# Antibody contacts with a PqqD family peptide chaperone

The target was an HPr-rel-A system PqqD family peptide chaperone from Lamprocystis.

Target sequence: MKGTTPGGDRYLSPADTRVVATWGAESSVYCRRTGDTHLLSILPAELLAMLPPEPTDLETITTRMARSCAQPVTPEWTARIRSMLDELVRLELVDRLPE

Starting antibody Fv: VH: EVQLVESGGGLVQPGGSLRLSCAASGYTLINSNSHWVRQAPGKGLEWIGGINLVDGKTIFSPKFKGRFTISADTSKNTAYLQMNSLRAEDTAVYYCARSEGGFYLHYWGQGTLVTVSS VL: DIQMTQSPSSLSASVGDRVTITCRASSSDSFSLPHWYQQKPGKAPKLLIYSTVILQSGVPSRFSGSRSGTDFTLTISSLQPEDFATYYCQQYGYSSSLITFGQGTKVEIK

Folding the sequences together gives this model.
């Protein structure tokens, strides 16, 4: 038997843990927590720049990004944003808080 | 608090050269792009170019390519604009600007006036 | 390369008026987000709105931004005396790595 907790995970970008320098088609992002520098493509870099410091759920993030980019909110859009957030969490540029 | 202070402006003759400086405080140069923007009297904003403080790459507006160079000295927290072969139409207030992320210019200096006149 | 055409170049308005400023980009790159600046005489520009819709800290809620395709709009819902200034839109071209400003819109008291 398993319990299922379908999550409204919340995400935040702690400003004090990273430093961003952007140029060209890619953004250079230094993570203070890991000491690594990452090259981000256009959309993940804009997502990172748009994330607020307070925890925010996926629905709010996807809607805000869609509005900023003049894109419809579709299952495909949401999956794309989720995939980018998962990668940013893996790189320790974004924190995920389970609900 | 981040502050940007431009210096090095003044009167220069046509064909001359001038180097502008942008000293930053409360901010490290390795953490952002540094940009130069100018504004001729009564005119709009014109982006000159910038430098990526992480890898040192420079990009220029095509209008200024070959006449101006941009550099930085991270030990002095200072960016530079070297202007050569100056002409009367280069008369403007020159601003330095920085972003913390994305491609918007969050921090601006107060500007330094360059006057090119014979 | 992205060209930004801003309109109108100037307008006269009264305190309390709704003001709309439009900026049109020459390409439909949906990831190239517009930003807006306010500049008062003798002062450096000040960031007003970034990423199409996000107000910079300290900017009053009467300011808003929107887009429809390549048309970007800055709206002031009820003009105040301190809003008489010149407004610029700005974009970054990802393929060119160039920052481009619109030519500006001067908002004057009627």
């Amino acid at each position: 038997m398993k319990g299922t907790t379908p999550g409204g995970d919340r995400y935040l970008s702690p400003a004090d843990t990273r430093v961003v320098a952007t140029w060209g088609a890619e953004s250079s992002v230094y993570c203070r927590r890991t000491g690594d520098t990452h090259l981000l493509s256009i959309l993940p870099a804009e997502l990172l720049a748009m994330l607020p410091p307070e925890p925010t759920d996926l629905e709010t993030i996807t809607t805000r990004m869609a509005r900023s980019c003049a894109q419809p909110v579709t299952p495909e859009w949401t999956a794309r944003i989720r995939s980018m957030l998962d990668e940013l969490v893996r790189l320790e540029l974004v924190d995920r808080l389970p609900e | 608090e981040v502050q940007l202070v431009e210096s090095g402006g003044g009167l220069v003759q046509p064909g001359g050269s001038l180097r502008l400086s942008c000293a930053a405080s409360g901010y490290t140069l390795i953490n952002s792009n540094s940009h130069w923007v100018r504004q001729a009297p009564g005119k709009g904003l014109e982006w000159i170019g910038g430098i990526n403080l992480v890898d040192g790459k420079t990009i220029f507006s095509p209008k200024f390519k070959g006449r101006f160079t941009i550099s930085a000295d991270t030990s002095k927290n200072t960016a530079y604009l070297q202007m050569n072969s100056l002409r009367a139409e280069d008369t403007a207030v020159y601003y330095c600007a920085r972003s913390e992320g994305g491609f918007y210019l969050h921090y601006w200096g107060q500007g330094t006036l360059v006057t090119v006149s014979s | 390369d992205i060209q930004m055409t801003q309109s109108p170049s100037s307008l006269s308005a009264s305190v309390g008026d709704r003001v709309t400023i439009t900026c049109r980009a020459s390409s439909s790159d949906s990831f190239s987000l517009p930003h807006w600046y306010q500049q008062k005489p003798g002062k450096a520009p000040k960031l007003l709105i970034y990423s199409t819709v996000i107000l910079q800290s300290g900017v009053p809620s009467r300011f808003s931004g929107s887009r429809s395709g390549t048309d970007f709009t800055l709206t002031i819902s009820s003009l105040q005396p301190e809003d008489f200034a010149t407004y610029y839109c700005q974009q970054y071209g990802y393929s060119s790595s160039l920052i481009t400003f619109g030519q500006g819109t001067k908002v004057e008291i009627k």

Every structure and effect described here came from computational prediction, and none was measured.

## CDR-L3 and the heavy-chain loops

The first variant combined H:G50->S with L:Y94->F (H: and L: mark the antibody's heavy and light chains, each numbered sequentially, and target residues have no prefix). For binding to the target, the pair was predicted to be detrimental. These changes added a hydroxyl in CDR-H2 and removed one in CDR-L3. Neither design could be placed reliably on the target, so contacts offered no explanation, and the starting design remained the parent sequence.

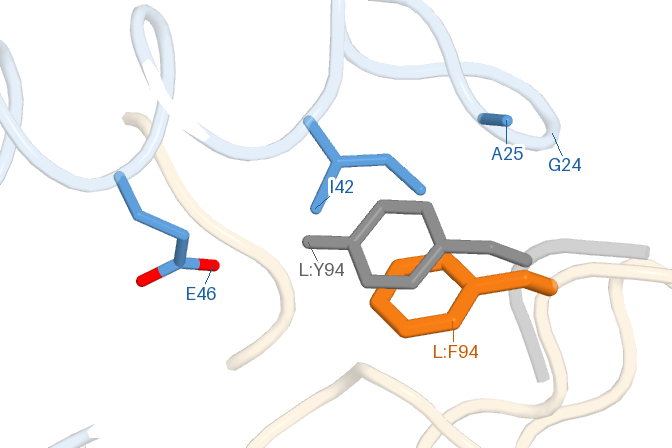
L:Y94->F near G24, A25, I42 and E46, with the old side chain gray, the new one orange and target residues blue. Dashes in these pictures mark polar contacts in a single prediction; the text follows the consensus of the predictions, so the two can differ.

The H:F103->R variant was predicted to bind tighter than the parent sequence. Where the placement had been uncertain, this CDR-H3 arginine now lay against T22, hydrogen-bonded to the G24 backbone and formed a salt bridge with E46. Its charge and hydrogen-bond donors, which phenylalanine lacks, probably helped locate the antibody. The change was carried forward.

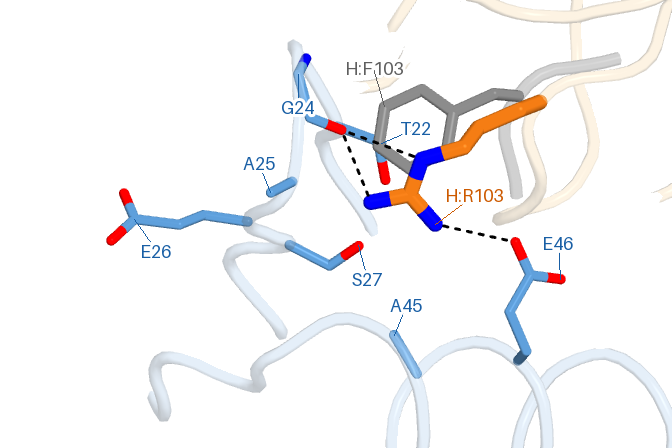
H:F103->R with T22, G24 and E46.

H:N31->D, in CDR-H1, greatly improved predicted affinity. Both asparagine and aspartate only grazed V20, so direct contact did not explain the gain. Nearby, the H:L29 backbone gained a hydrogen bond to R32, while H:I30 met A15 and formed a backbone hydrogen bond with V20. H:H35 lost contact with W23. The aspartate may have repositioned the loop, and it joined the parent sequence.

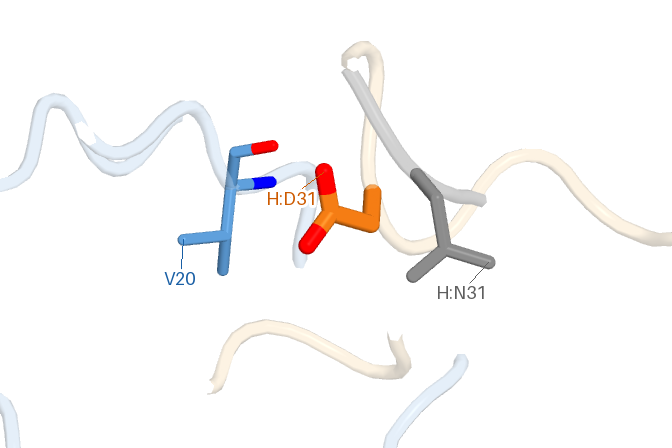
H:N31->D beside V20.

Together, H:S32->Y and H:K57->E were clear losers for predicted binding. The CDR-H1 serine had made hydrogen bonds to the V20 backbone, whereas tyrosine only brushed R18, V20 and A21. H:L29 and H:I30 also lost contacts. In CDR-H2, glutamate kept the lysine's contact with W23 and added a hydrogen bond through its own backbone. A bulky ring may have pushed CDR-H1 off the strand, but the charge reversal could also have contributed. Neither change was kept.

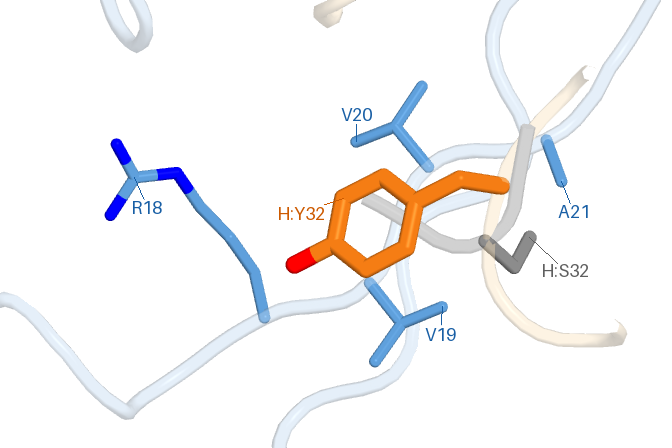
H:S32->Y with R18, V19, V20 and A21.

## The light chain near S68

For the L:L33->P variant, the modelled interface bound better. Leucine in CDR-L1 had touched E46, S68 and C69, and proline kept only E46. However, L:F31 gained contacts with L43 and Q71, and framework residue L:R67 hydrogen-bonded to the S68 backbone. Against this, L:V53 left S68 and H:R103 lost a hydrogen bond to the E26 backbone. Proline restricts the backbone and may have shaped the loop to seat L:F31 better. This variant became the parent sequence.

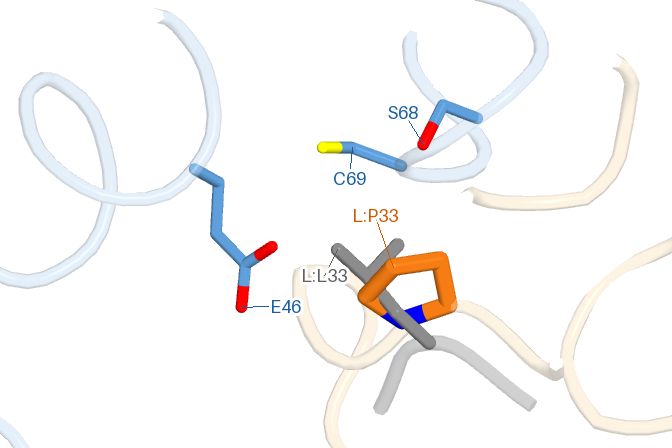
L:L33->P with E46, S68 and C69.

Introduced into this binder, L:S30->W was a neutral change for predicted binding. The CDR-L1 serine's hydrogen bond to Q71 disappeared, and the large indole made only slight contact with C69. The hydrogen bond was apparently dispensable, and the parent sequence kept serine.

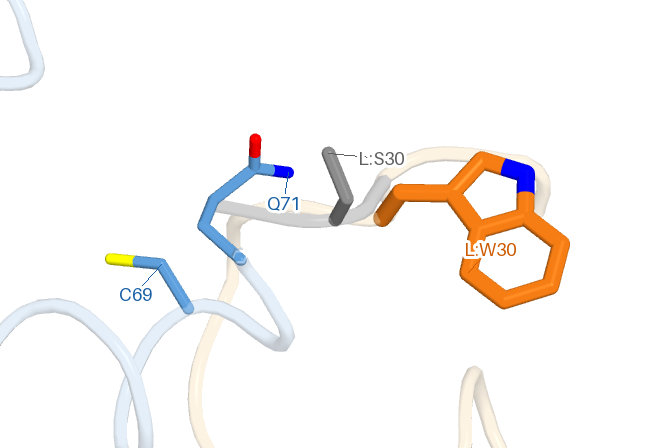
L:S30->W near C69 and Q71.

For binding to the target, L:T52->Q was predicted to be strongly detrimental. Threonine in CDR-L2 had rested against S68 and hydrogen-bonded to its backbone, near the end of a helix. The longer glutamine bonded to the R67 backbone instead. L:P33 shifted from E46 to S68, L:F31 lost Q71, and H:Y104 lost its hydrogen bond to the A49 backbone. The extra length seemed to disturb the fit well beyond this position, and threonine stayed.

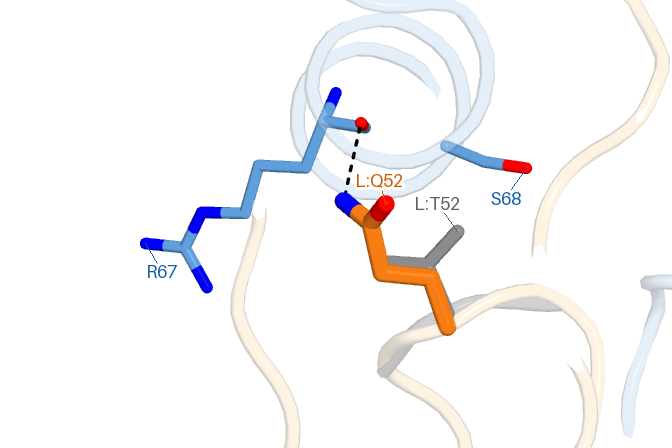
L:T52->Q with R67 and S68.

## Between the target's strands and helices

The variant combining H:G101->I and L:I54->V was predicted to bind tighter than the parent sequence. Glycine in CDR-H3 had only skimmed V20, T22 and A49. Isoleucine nestled against V20, A45, L48 and A49, a nonpolar patch spanning a strand and a helix. In CDR-L2, the smaller valine touched M50, whereas isoleucine had touched R64.

H:E100 also gained a salt bridge with R18, and H:N52 engaged V20 and A21, although H:L29 and H:I30 lost their backbone hydrogen bonds. Burying the nonpolar patch was a plausible source of the gain, but neither change was tested alone. Both were carried forward.

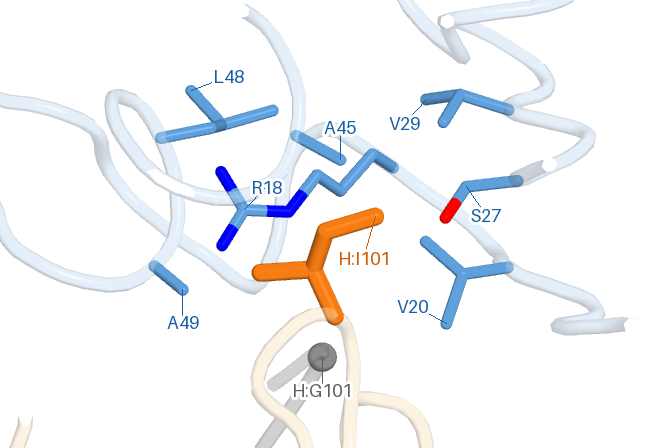
H:G101->I with V20, A45, L48 and A49.

L:T52->H sharply weakened predicted affinity. Histidine lost threonine's hydrogen bond and close fit at S68, making only faint contact there and with R67. L:F31 came away from I42, C69 and Q71, and new contacts elsewhere, including a hydrogen bond from L:S51 to E46, did not compensate. Like the glutamine result, this suggested that the site needed a compact side chain able to bond to the S68 backbone. Threonine was retained.

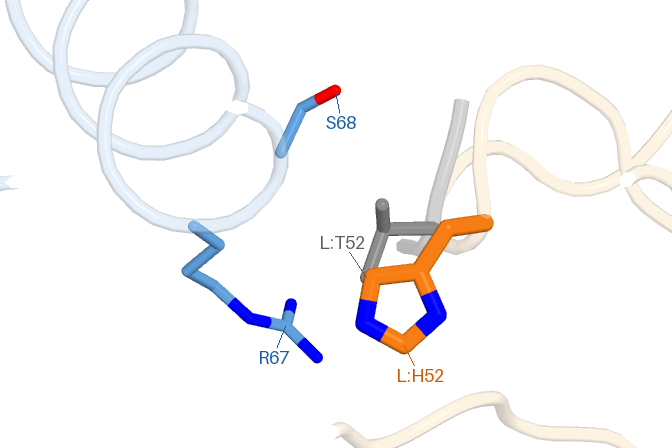
L:T52->H with R67 and S68.

H:N52->R, in CDR-H2, came out neutral for predicted binding. Asparagine had touched A21 and hydrogen-bonded to the V20 backbone. Arginine gave up that bond but stretched along A21, T22 and W23. Broader contact may have offset the lost bond, and the parent sequence was unchanged.

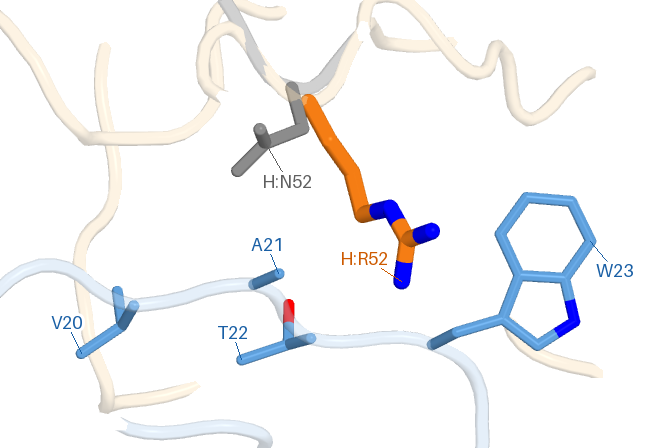
H:N52->R along V20, A21, T22 and W23.

For the L:Y94->N variant, the modelled interface bound far worse. The CDR-L3 tyrosine had lain against A25, I42 and E46 and hydrogen-bonded to E46. Asparagine kept the I42 contact and a backbone hydrogen bond with A25, but no longer reached E46. Across the interface, H:E100 lost R18 and V20, and H:N52 lost its bond to V20. Tyrosine's broad ring and distant hydroxyl probably helped hold the whole arrangement in place, and the change was dropped.

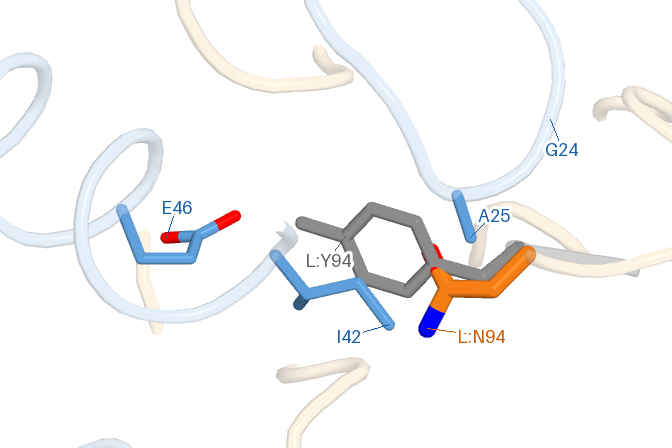
L:Y94->N with A25, I42 and E46.

## Loops near A15, W23 and C69

Introduced into CDR-H1, H:I30->T made no clear difference to predicted binding. Isoleucine had rested on A15 and D16, whereas the smaller, more polar threonine only brushed these residues, R18 and R32. That contact apparently contributed little, and isoleucine stayed in the parent sequence.

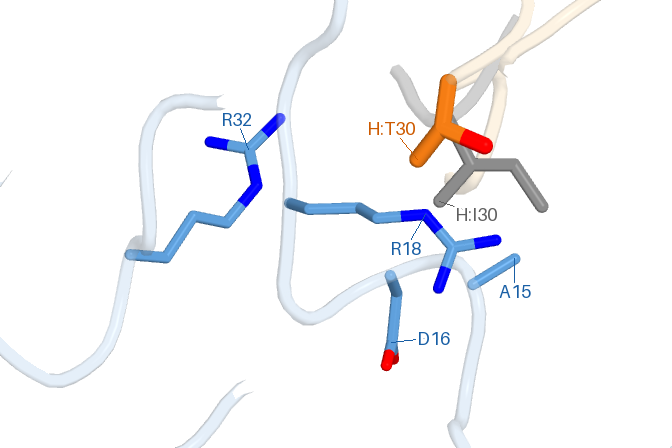
H:I30->T with A15, D16, R18 and R32.

For binding to the target, L:S97->Q was predicted to be neutral. This CDR-L3 position traded a hydrogen bond to the G24 backbone for contact with W23 and G24, and L:Y92 also lost its bond to G24. The longer side chain's added surface may have balanced those losses. Serine was kept.

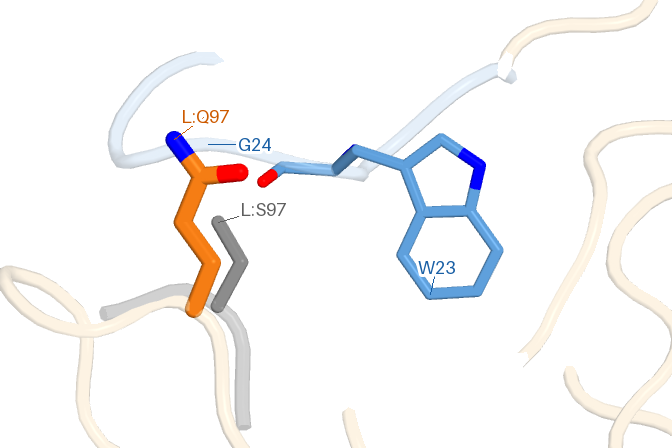
L:S97->Q beside W23 and G24.

The H:Y27->Q variant and the parent sequence were predicted to bind about the same. Neither side chain at this CDR-H1 position touched the target consistently, which fitted the lack of effect. L:F31 lost its contact with I42 at no evident cost. The change was not adopted.

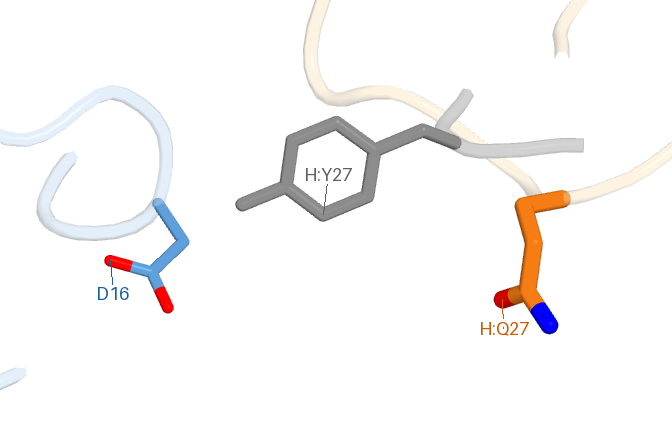
H:Y27->Q with D16.

Combining H:Y27->N and H:D55->N left predicted affinity essentially as it was. H:N27 likewise had no lasting contact with the target. In CDR-H2, aspartate had grazed A21 and W23, and asparagine grazed only A21. With no salt bridge to lose, removing the charge seemed to matter little. Neither change was kept.

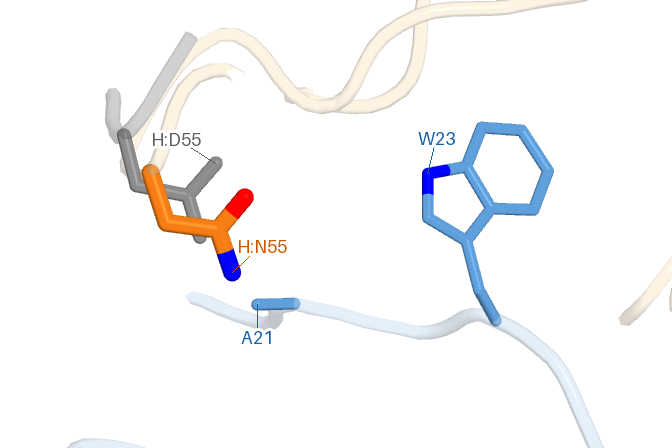
H:D55->N near A21 and W23.

L:S30->T was also neutral for predicted binding and was not adopted. In the current parent sequence, serine lay loosely beside S68 through Q71, while threonine just brushed C69. L:Y92 gained contact with G24. Together with the tryptophan result, this suggested a position that was indifferent to side-chain size.

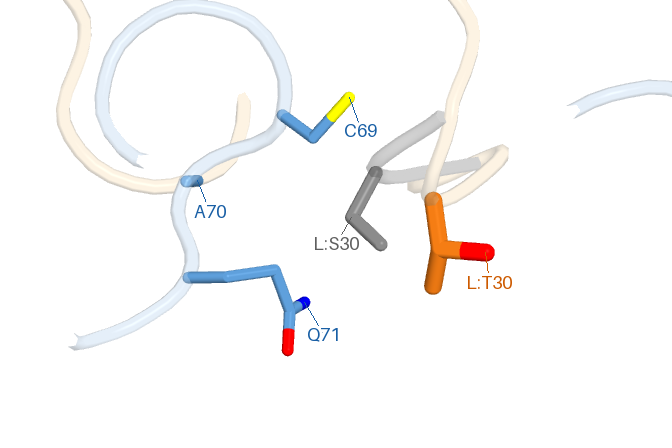
L:S30->T near C69, A70 and Q71.

## The interface as a whole

The best design carried H:N31->D, H:G101->I, H:F103->R, L:L33->P and L:I54->V. It was predicted to bind far better than the starting design, with a confidently modelled interface.

Final sequence: VH: EVQLVESGGGLVQPGGSLRLSCAASGYTLIDSNSHWVRQAPGKGLEWIGGINLVDGKTIFSPKFKGRFTISADTSKNTAYLQMNSLRAEDTAVYYCARSEIGRYLHYWGQGTLVTVSS VL: DIQMTQSPSSLSASVGDRVTITCRASSSDSFSPPHWYQQKPGKAPKLLIYSTVVLQSGVPSRFSGSRSGTDFTLTISSLQPEDFATYYCQQYGYSSSLITFGQGTKVEIK

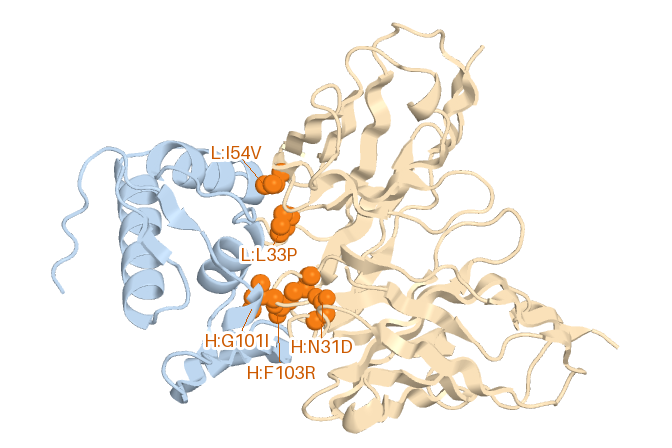
The final complex, with the target pale blue, the binder pale orange and side chains differing from the start as orange spheres.

On the heavy chain, the predictions favored arginine at H:103, which in the final model lay on T22 and hydrogen-bonded to S27 and the backbones of G24 and E26. They also favored aspartate at H:31, apparently for an indirect effect. Nonpolar H:I101 covered V20, A45, L48 and A49 while L:V54 met M50, although these two were supported only as a pair. Acidic H:E100 complemented R18, but was never varied.

On the light chain, the predictions favored a compact hydrogen-bonding threonine at L:52 against S68, and tyrosine at L:94 spanning A25, I42 and E46. They favored proline at L:33, near the aromatic L:F31 that lay against I42, L43, C69 and Q71.

The substitutions tried at H:27, H:30, H:52, H:55, L:30 and L:97 made little difference. The predictions argued against larger side chains at L:52, against shortening L:Y94 to asparagine, and against combining tyrosine at H:32 with glutamate at H:57.